Substitutions in a minibinder against a DUF35 domain-containing protein

The surface this binder covers is a stretch of beta strands and neighbouring loops on a DUF35 domain-containing protein from the Terrabacteria group. The strands offer mostly small and hydrophobic side chains, including a tryptophan, while the main loop is more polar. The binder is a 64-residue helical minibinder that lays its second and third helices across this surface. All structures here are computed, and every effect on binding is a call made from a predicted interface, with nothing measured.

Target sequence: MTFPAVRDETSAPYFEALREGRLILRSCTRCGHVCRPDTLSCSSCHSDEITWVGSTGDGVVVSAVVDHASAPEPTVLALVELREGPWFASRILDVATASDVPVSTPVRLRITEFADGEAIPTFVLAT

Starting binder sequence: MEEEVKRKASILKQQLFEAIQNGDGDRIEELLEELKELLKKYKGDYVKEVIDEILEYMFKMANQ

Each mutant carries one substitution and is compared with the reference, meaning the best design so far. At first that is the starting binder.

The first mutant has tyrosine in place of Leu55, a helix 3 residue that rests against the target's Ser63, Ala64, Val65, Ala78 and Leu79. Computationally, it binds far less well than the reference. No reliable bound arrangement emerges, so there are no new contacts to inspect. A likely explanation is that the aromatic ring needs more room than there is between the helix and the strands.

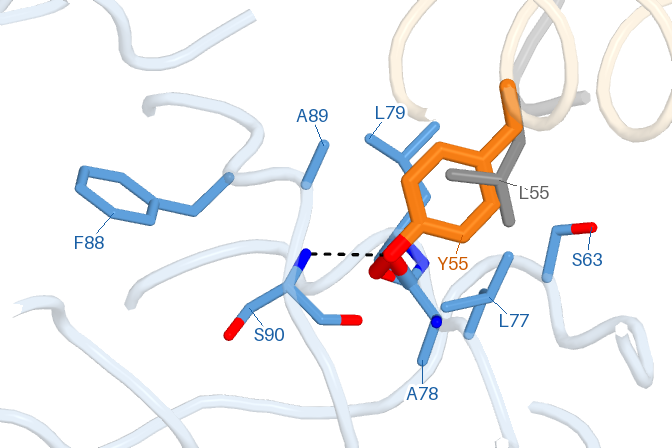
Tyrosine in place of binder Leu55, with the old side chain in gray, the new one in orange and target residues, including Ser63, Leu77, Ala78 and Leu79, in blue. In every panel, a dashed line is a polar contact in that particular model; the discussion ignores those that don't recur across predictions.

Next is valine in place of Lys36 on helix 2. The lysine lies against target Trp87 and hydrogen bonds to the backbone of target Gly85. Carrying valine, the binder is predicted to bind far worse than the reference, and its position on the target becomes uncertain. Valine has no side-chain donor, is probably too short to cover the tryptophan, and suits helices less well, so several things could contribute.

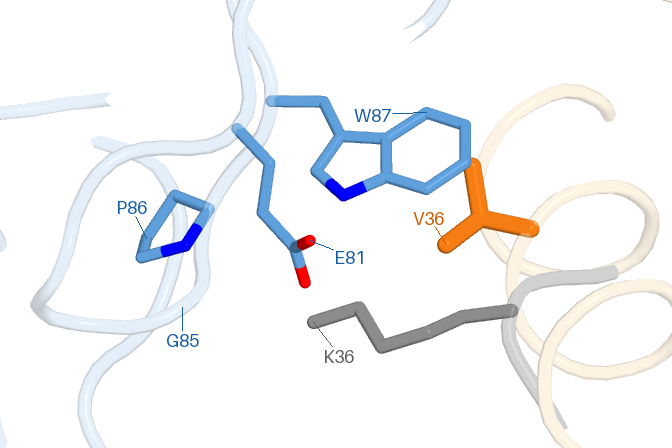
Valine in place of binder Lys36, with target Glu81, Gly85, Pro86 and Trp87.

Back on helix 3, methionine goes in place of Leu55, whose partners are the target strands around Ala64 and Ala78. Judged against the reference, this mutant's modelled hold is looser. Methionine keeps all of leucine's partners and also reaches target Leu77, so the contacts alone don't explain the loss. Its longer, more flexible chain may fit a shallow site less comfortably.

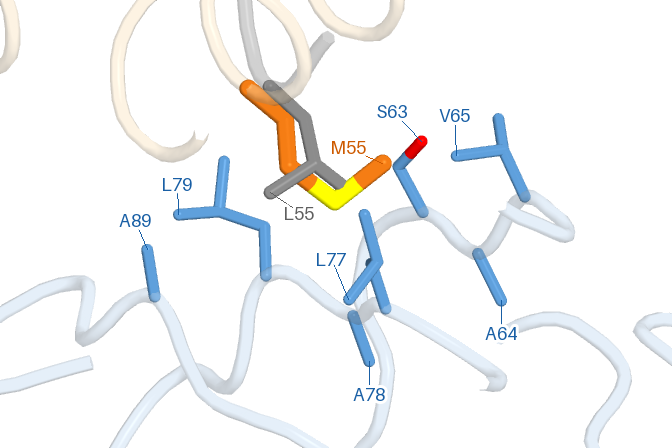
Methionine in place of binder Leu55, with target Ser63, Ala64, Val65, Leu77, Ala78 and Leu79.

A turn further along comes tryptophan in place of Phe59, whose ring sits on target Leu77, Ala89 and Ser90. Built into the reference, the substitution roughly preserves predicted binding. Tryptophan stays on Leu77 but trades the other partners for target Thr75 and Asp67, hydrogen bonding to the latter. The gains and losses seem to cancel, and the reference keeps phenylalanine.

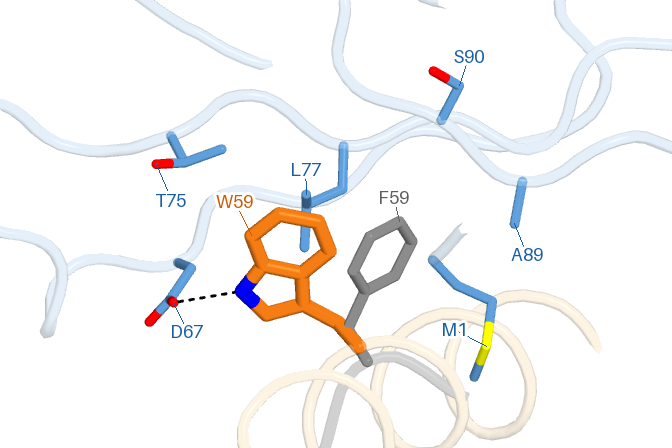
Tryptophan in place of binder Phe59, with target Asp67, Thr75, Leu77, Ala89 and Ser90.

Now take glycine in place of the binder's own Met1, which has no lasting contact with the target. Here predicted binding goes up, and this mutant becomes the reference, so Gly1 is carried forward. Glycine makes no lasting contact either. Elsewhere, binder Glu33 now leans on target His33 and hydrogen bonds to target Ser43. That could reflect a small shift in how helix 2 sits, though the contacts don't show how the chain's first residue would cause it.

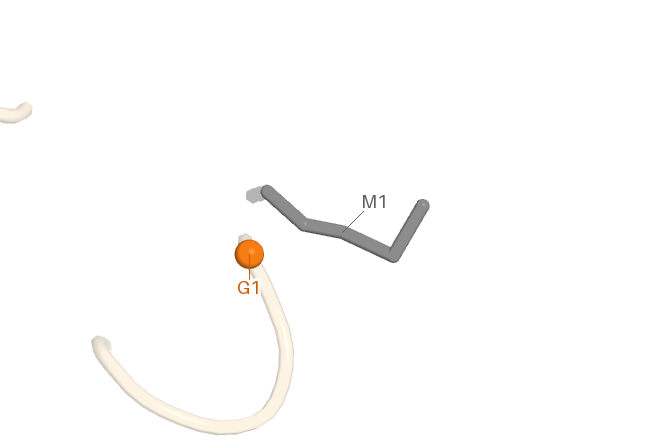
Glycine in place of binder Met1, with no target residue near enough to be drawn.

At the other end of the binder, alanine goes in place of Asn63, which only grazes target Met1 and Asp67. Computationally, the mutant binds comparably to the reference. Alanine has no persistent partner, which suggests that the asparagine's glancing contacts are worth little. Asn63 stays.

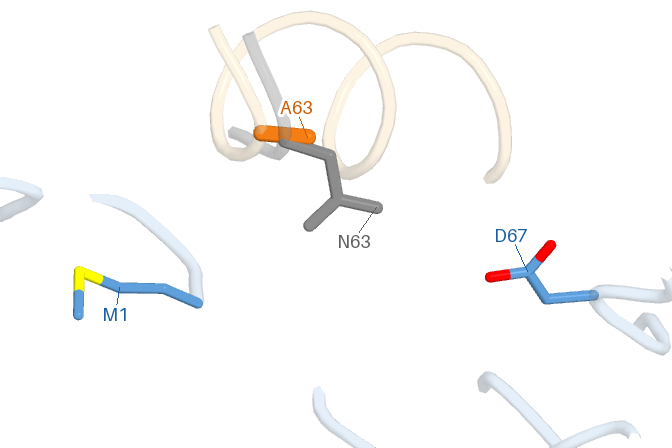
Alanine in place of binder Asn63, with target Met1 and Asp67.

The next mutant has asparagine in place of Asp26 on helix 2. The aspartate nestles against the target's loop residues Leu40 and Ser41, hydrogen bonding to both backbones and to the serine side chain. With asparagine, the binder is expected to bind worse than the reference. Those hydrogen bonds survive, while the packing moves to target Thr39. The likely difference is charge, since a carboxylate generally accepts stronger hydrogen bonds from backbone NH and hydroxyl groups than a neutral amide does.

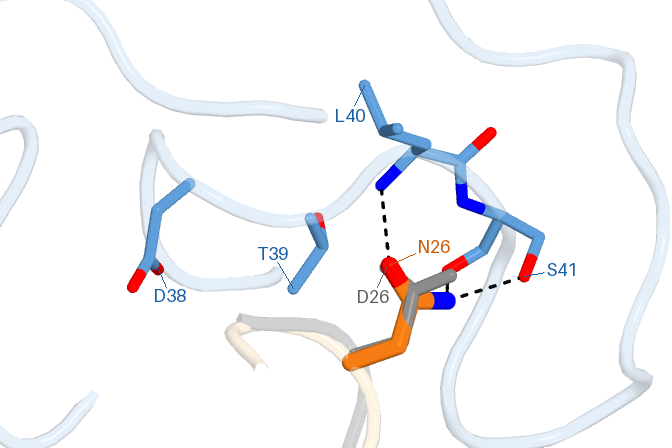
Asparagine in place of binder Asp26, with target Asp38, Thr39, Leu40 and Ser41.

Then comes isoleucine in place of Glu29. This glutamate touches target Cys35, Arg36, Thr39 and Ser43, making both a salt bridge with Arg36 and a hydrogen bond to its backbone. Set against the reference, the mutant's computed hold is far looser. Isoleucine only brushes the loop, and binder Asp26 loses its backbone hydrogen bonds to target Leu40 and Ser41. New packing, of binder Glu33 on target Ser43 and binder Met58 on target Met1, doesn't compensate. A long polar side chain here probably helps seat this whole end of the helix.

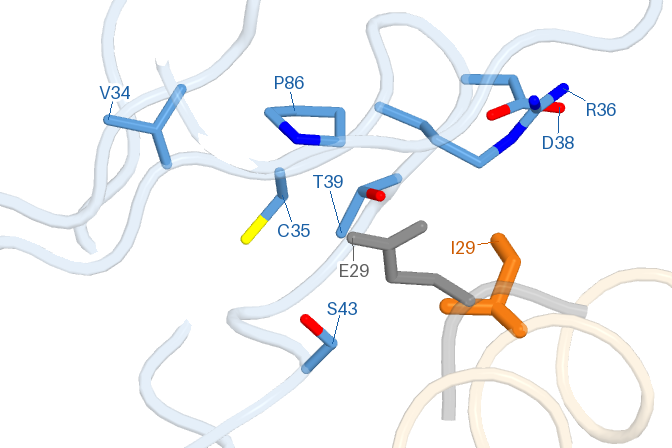
Isoleucine in place of binder Glu29, with target Cys35, Arg36, Asp38, Thr39 and Ser43.

Another mutant puts threonine in place of Leu55, which spans target Ser63 to Val65 along with Ala78 and Leu79. Introduced into the reference, the substitution leaves predicted binding about the same, and it isn't kept. Threonine touches Ala78 and hydrogen bonds to Ser63, while binder Glu33 loses its packing on target His33 and its bond to target Ser43. The new hydrogen bond may offset the thinner packing. Taken with tyrosine and methionine, this suggests a site that accepts a compact side chain more readily than a long or bulky one.

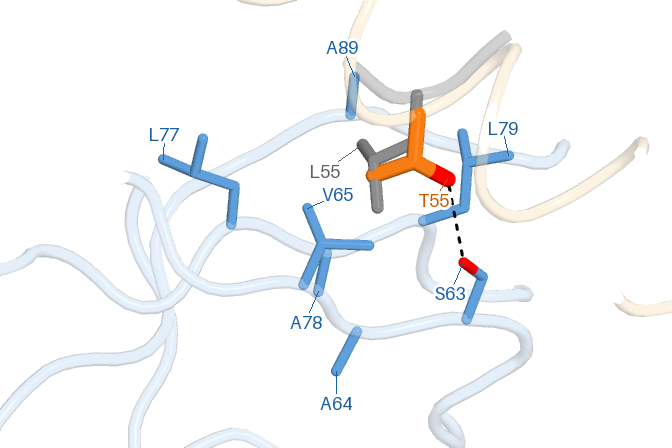
Threonine in place of binder Leu55, with target Ser63, Ala64, Val65, Ala78 and Leu79.

Nearby, asparagine goes in place of Asp52, which hydrogen bonds to target Ser63 and rests on target Val65. In the prediction, binding stays put. Asparagine reproduces both interactions, so the negative charge appears dispensable here, unlike at binder position 26. The reference retains aspartate.

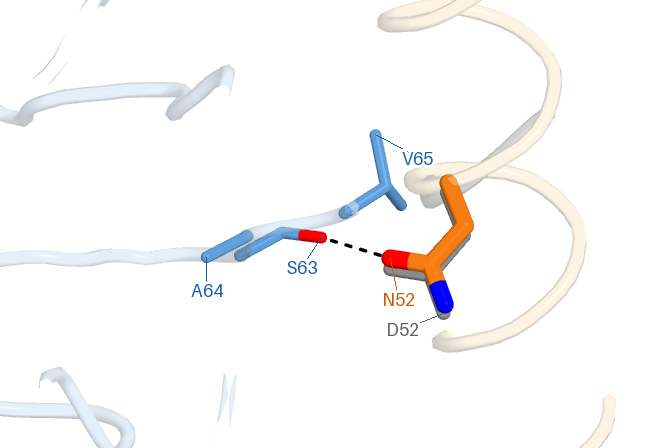
Asparagine in place of binder Asp52, with target Ser63, Ala64 and Val65.

Consider now histidine in place of Asp26, the residue hydrogen bonded to target Leu40 and Ser41. Computationally, this mutant's binding compares unfavorably with that of the reference. Histidine bonds to target Thr39 and touches Ser41, but gives up the backbone hydrogen bonds. Binder Ile28 gains a contact with target Phe3, while contacts from binder Glu30 and Glu33 to target Ser43, and from binder Asp52 to target Val65, drop away. As with asparagine, the loop seems to miss a small, negatively charged acceptor.

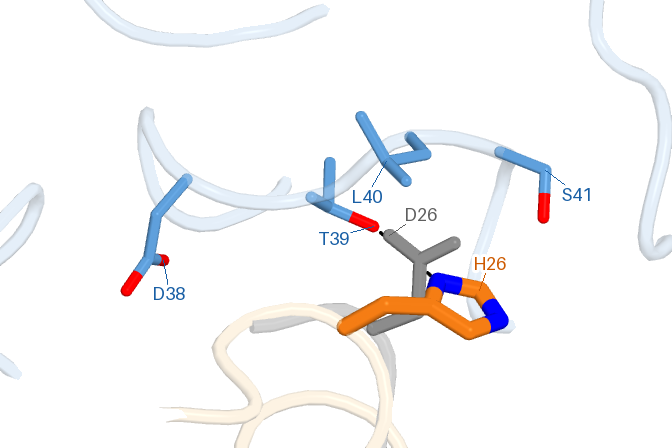
Histidine in place of binder Asp26, with target Asp38, Thr39, Leu40 and Ser41.

The following mutant has phenylalanine in place of Asp52, the partner of target Ser63 and Val65. Carrying it, the binder is predicted to bind far worse than the reference. The ring still touches Val65, but the hydrogen bond to Ser63 is gone and binder Glu56 loses its own contact with Val65. Since asparagine is tolerated, the probable trouble is the missing polar group, the added bulk, or both.

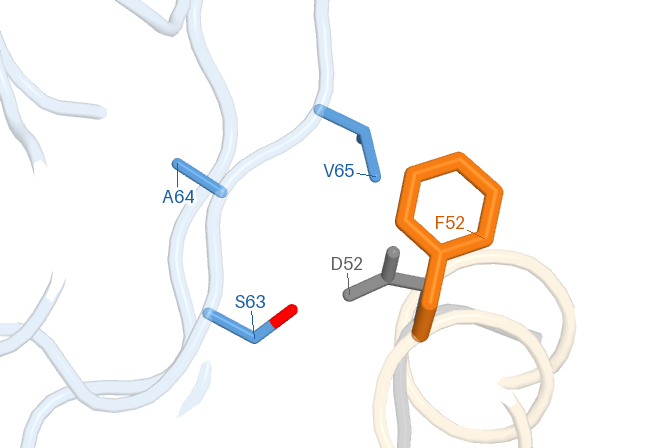
Phenylalanine in place of binder Asp52, with target Ser63, Ala64 and Val65.

On helix 1, lysine goes in place of Glu2, which has no regular partner on the target. Judged against the reference, the modelled hold is neither firmer nor looser. Lysine finds no partner either, so the charge reversal is presumably too far from the interface to matter. Glu2 stays.

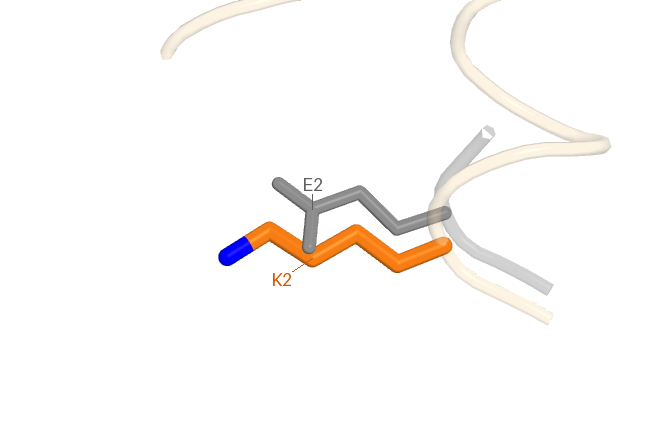
Lysine in place of binder Glu2, with no target residue near enough to be drawn.

Next is arginine in place of Leu32, a helix 2 residue lying against target Trp87. Engineered into the reference, the substitution greatly loosens predicted binding. The binder can no longer be placed reliably, so the arginine's contacts are unknown. A reasonable inference is that a long, charged side chain is costly to bury where leucine makes a hydrophobic contact.

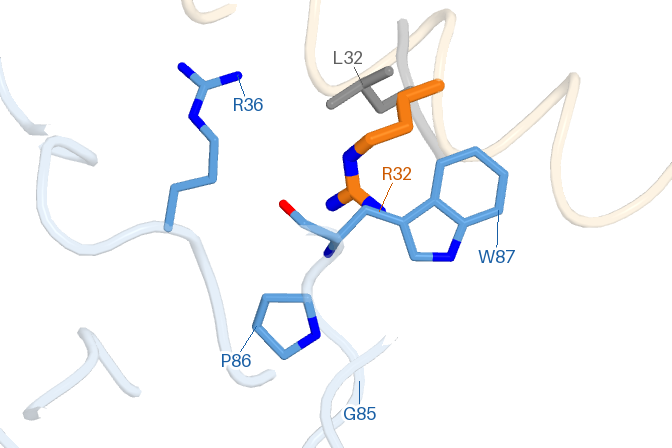
Arginine in place of binder Leu32, with target Arg36, Gly85, Pro86 and Trp87.

Now take glutamine in place of Glu29, which pairs with the charge of target Arg36, bonds to its backbone, and touches target Cys35, Thr39 and Ser43. Computed binding goes up, and this mutant becomes the reference, carrying both Gly1 and Gln29. Glutamine gives up the salt bridge and the Ser43 contact but keeps the backbone hydrogen bond and the remaining packing. Binder Lys36 gains a salt bridge with target Glu81, while binder Glu33 stops leaning on target His33. Read alongside isoleucine, this suggests that the backbone hydrogen bond matters more than the charge, and a neutral amide may also be cheaper to bury.

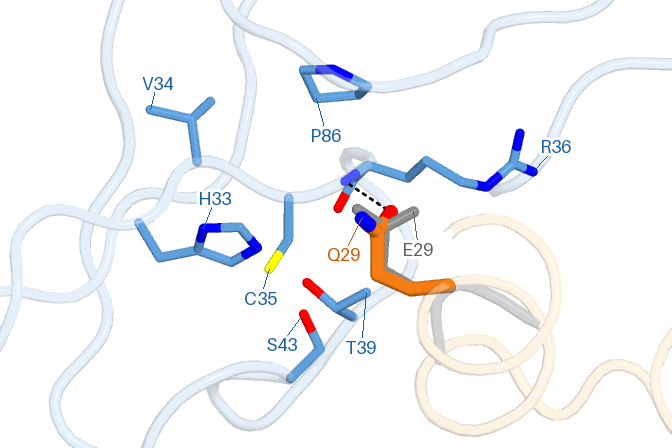
Glutamine in place of binder Glu29, with target His33, Cys35, Arg36, Thr39 and Ser43.

Another helix 2 mutant has valine in place of Leu35. This leucine touches target Trp87 in the starting design but has no lasting contact in the current reference. Computationally, the mutant binds about as well as the reference. Valine does touch Trp87, but that contact apparently adds little overall, and leucine stays.

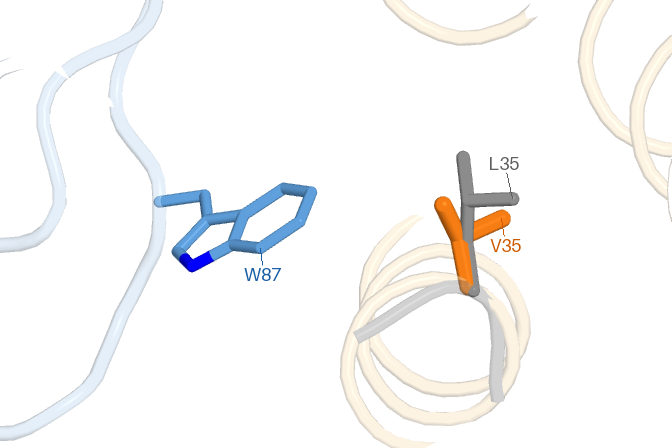
Valine in place of binder Leu35, with target Trp87.

The best design overall is therefore the starting binder with glycine in place of Met1 and glutamine in place of Glu29. It is predicted to bind far better than the start, and its interface is modelled with confidence.

Final binder sequence: GEEEVKRKASILKQQLFEAIQNGDGDRIQELLEELKELLKKYKGDYVKEVIDEILEYMFKMANQ

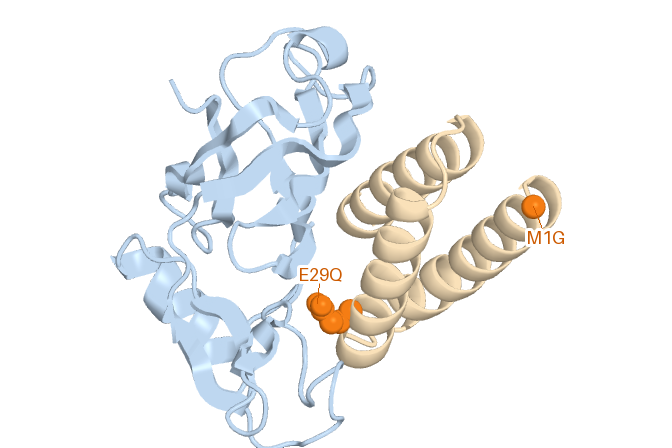
The whole final complex, with the target in pale blue, the binder in pale orange and the side chains that differ from the start as orange spheres.

As for what this target wants, the predictions favor specific hydrogen bonds along its loop from Arg36 to Ser43. Aspartate at binder position 26 does better than asparagine or histidine against target Leu40 and Ser41. Binder position 29 does best with a long polar side chain that reaches the backbone of target Arg36, with glutamine ahead of glutamate. Around target Trp87, the predictions favor a hydrophobic leucine at binder position 32 and a lysine at 36, which lies along the ring and reaches target Gly85 and Glu81.

Across the strands, they favor a small polar residue at binder position 52, aspartate or asparagine, to meet target Ser63. Binder position 55 suits a compact leucine or threonine, and 59 accepts either phenylalanine or tryptophan. Binder positions 2, 35 and 63 tolerate the substitutions tried, and glycine at position 1 is favored for reasons the contacts leave unclear. The choices with the largest predicted cost, and so the ones to avoid, are aromatic bulk at 52 or 55, a branched hydrophobic residue at 29 or 36, and arginine at 32.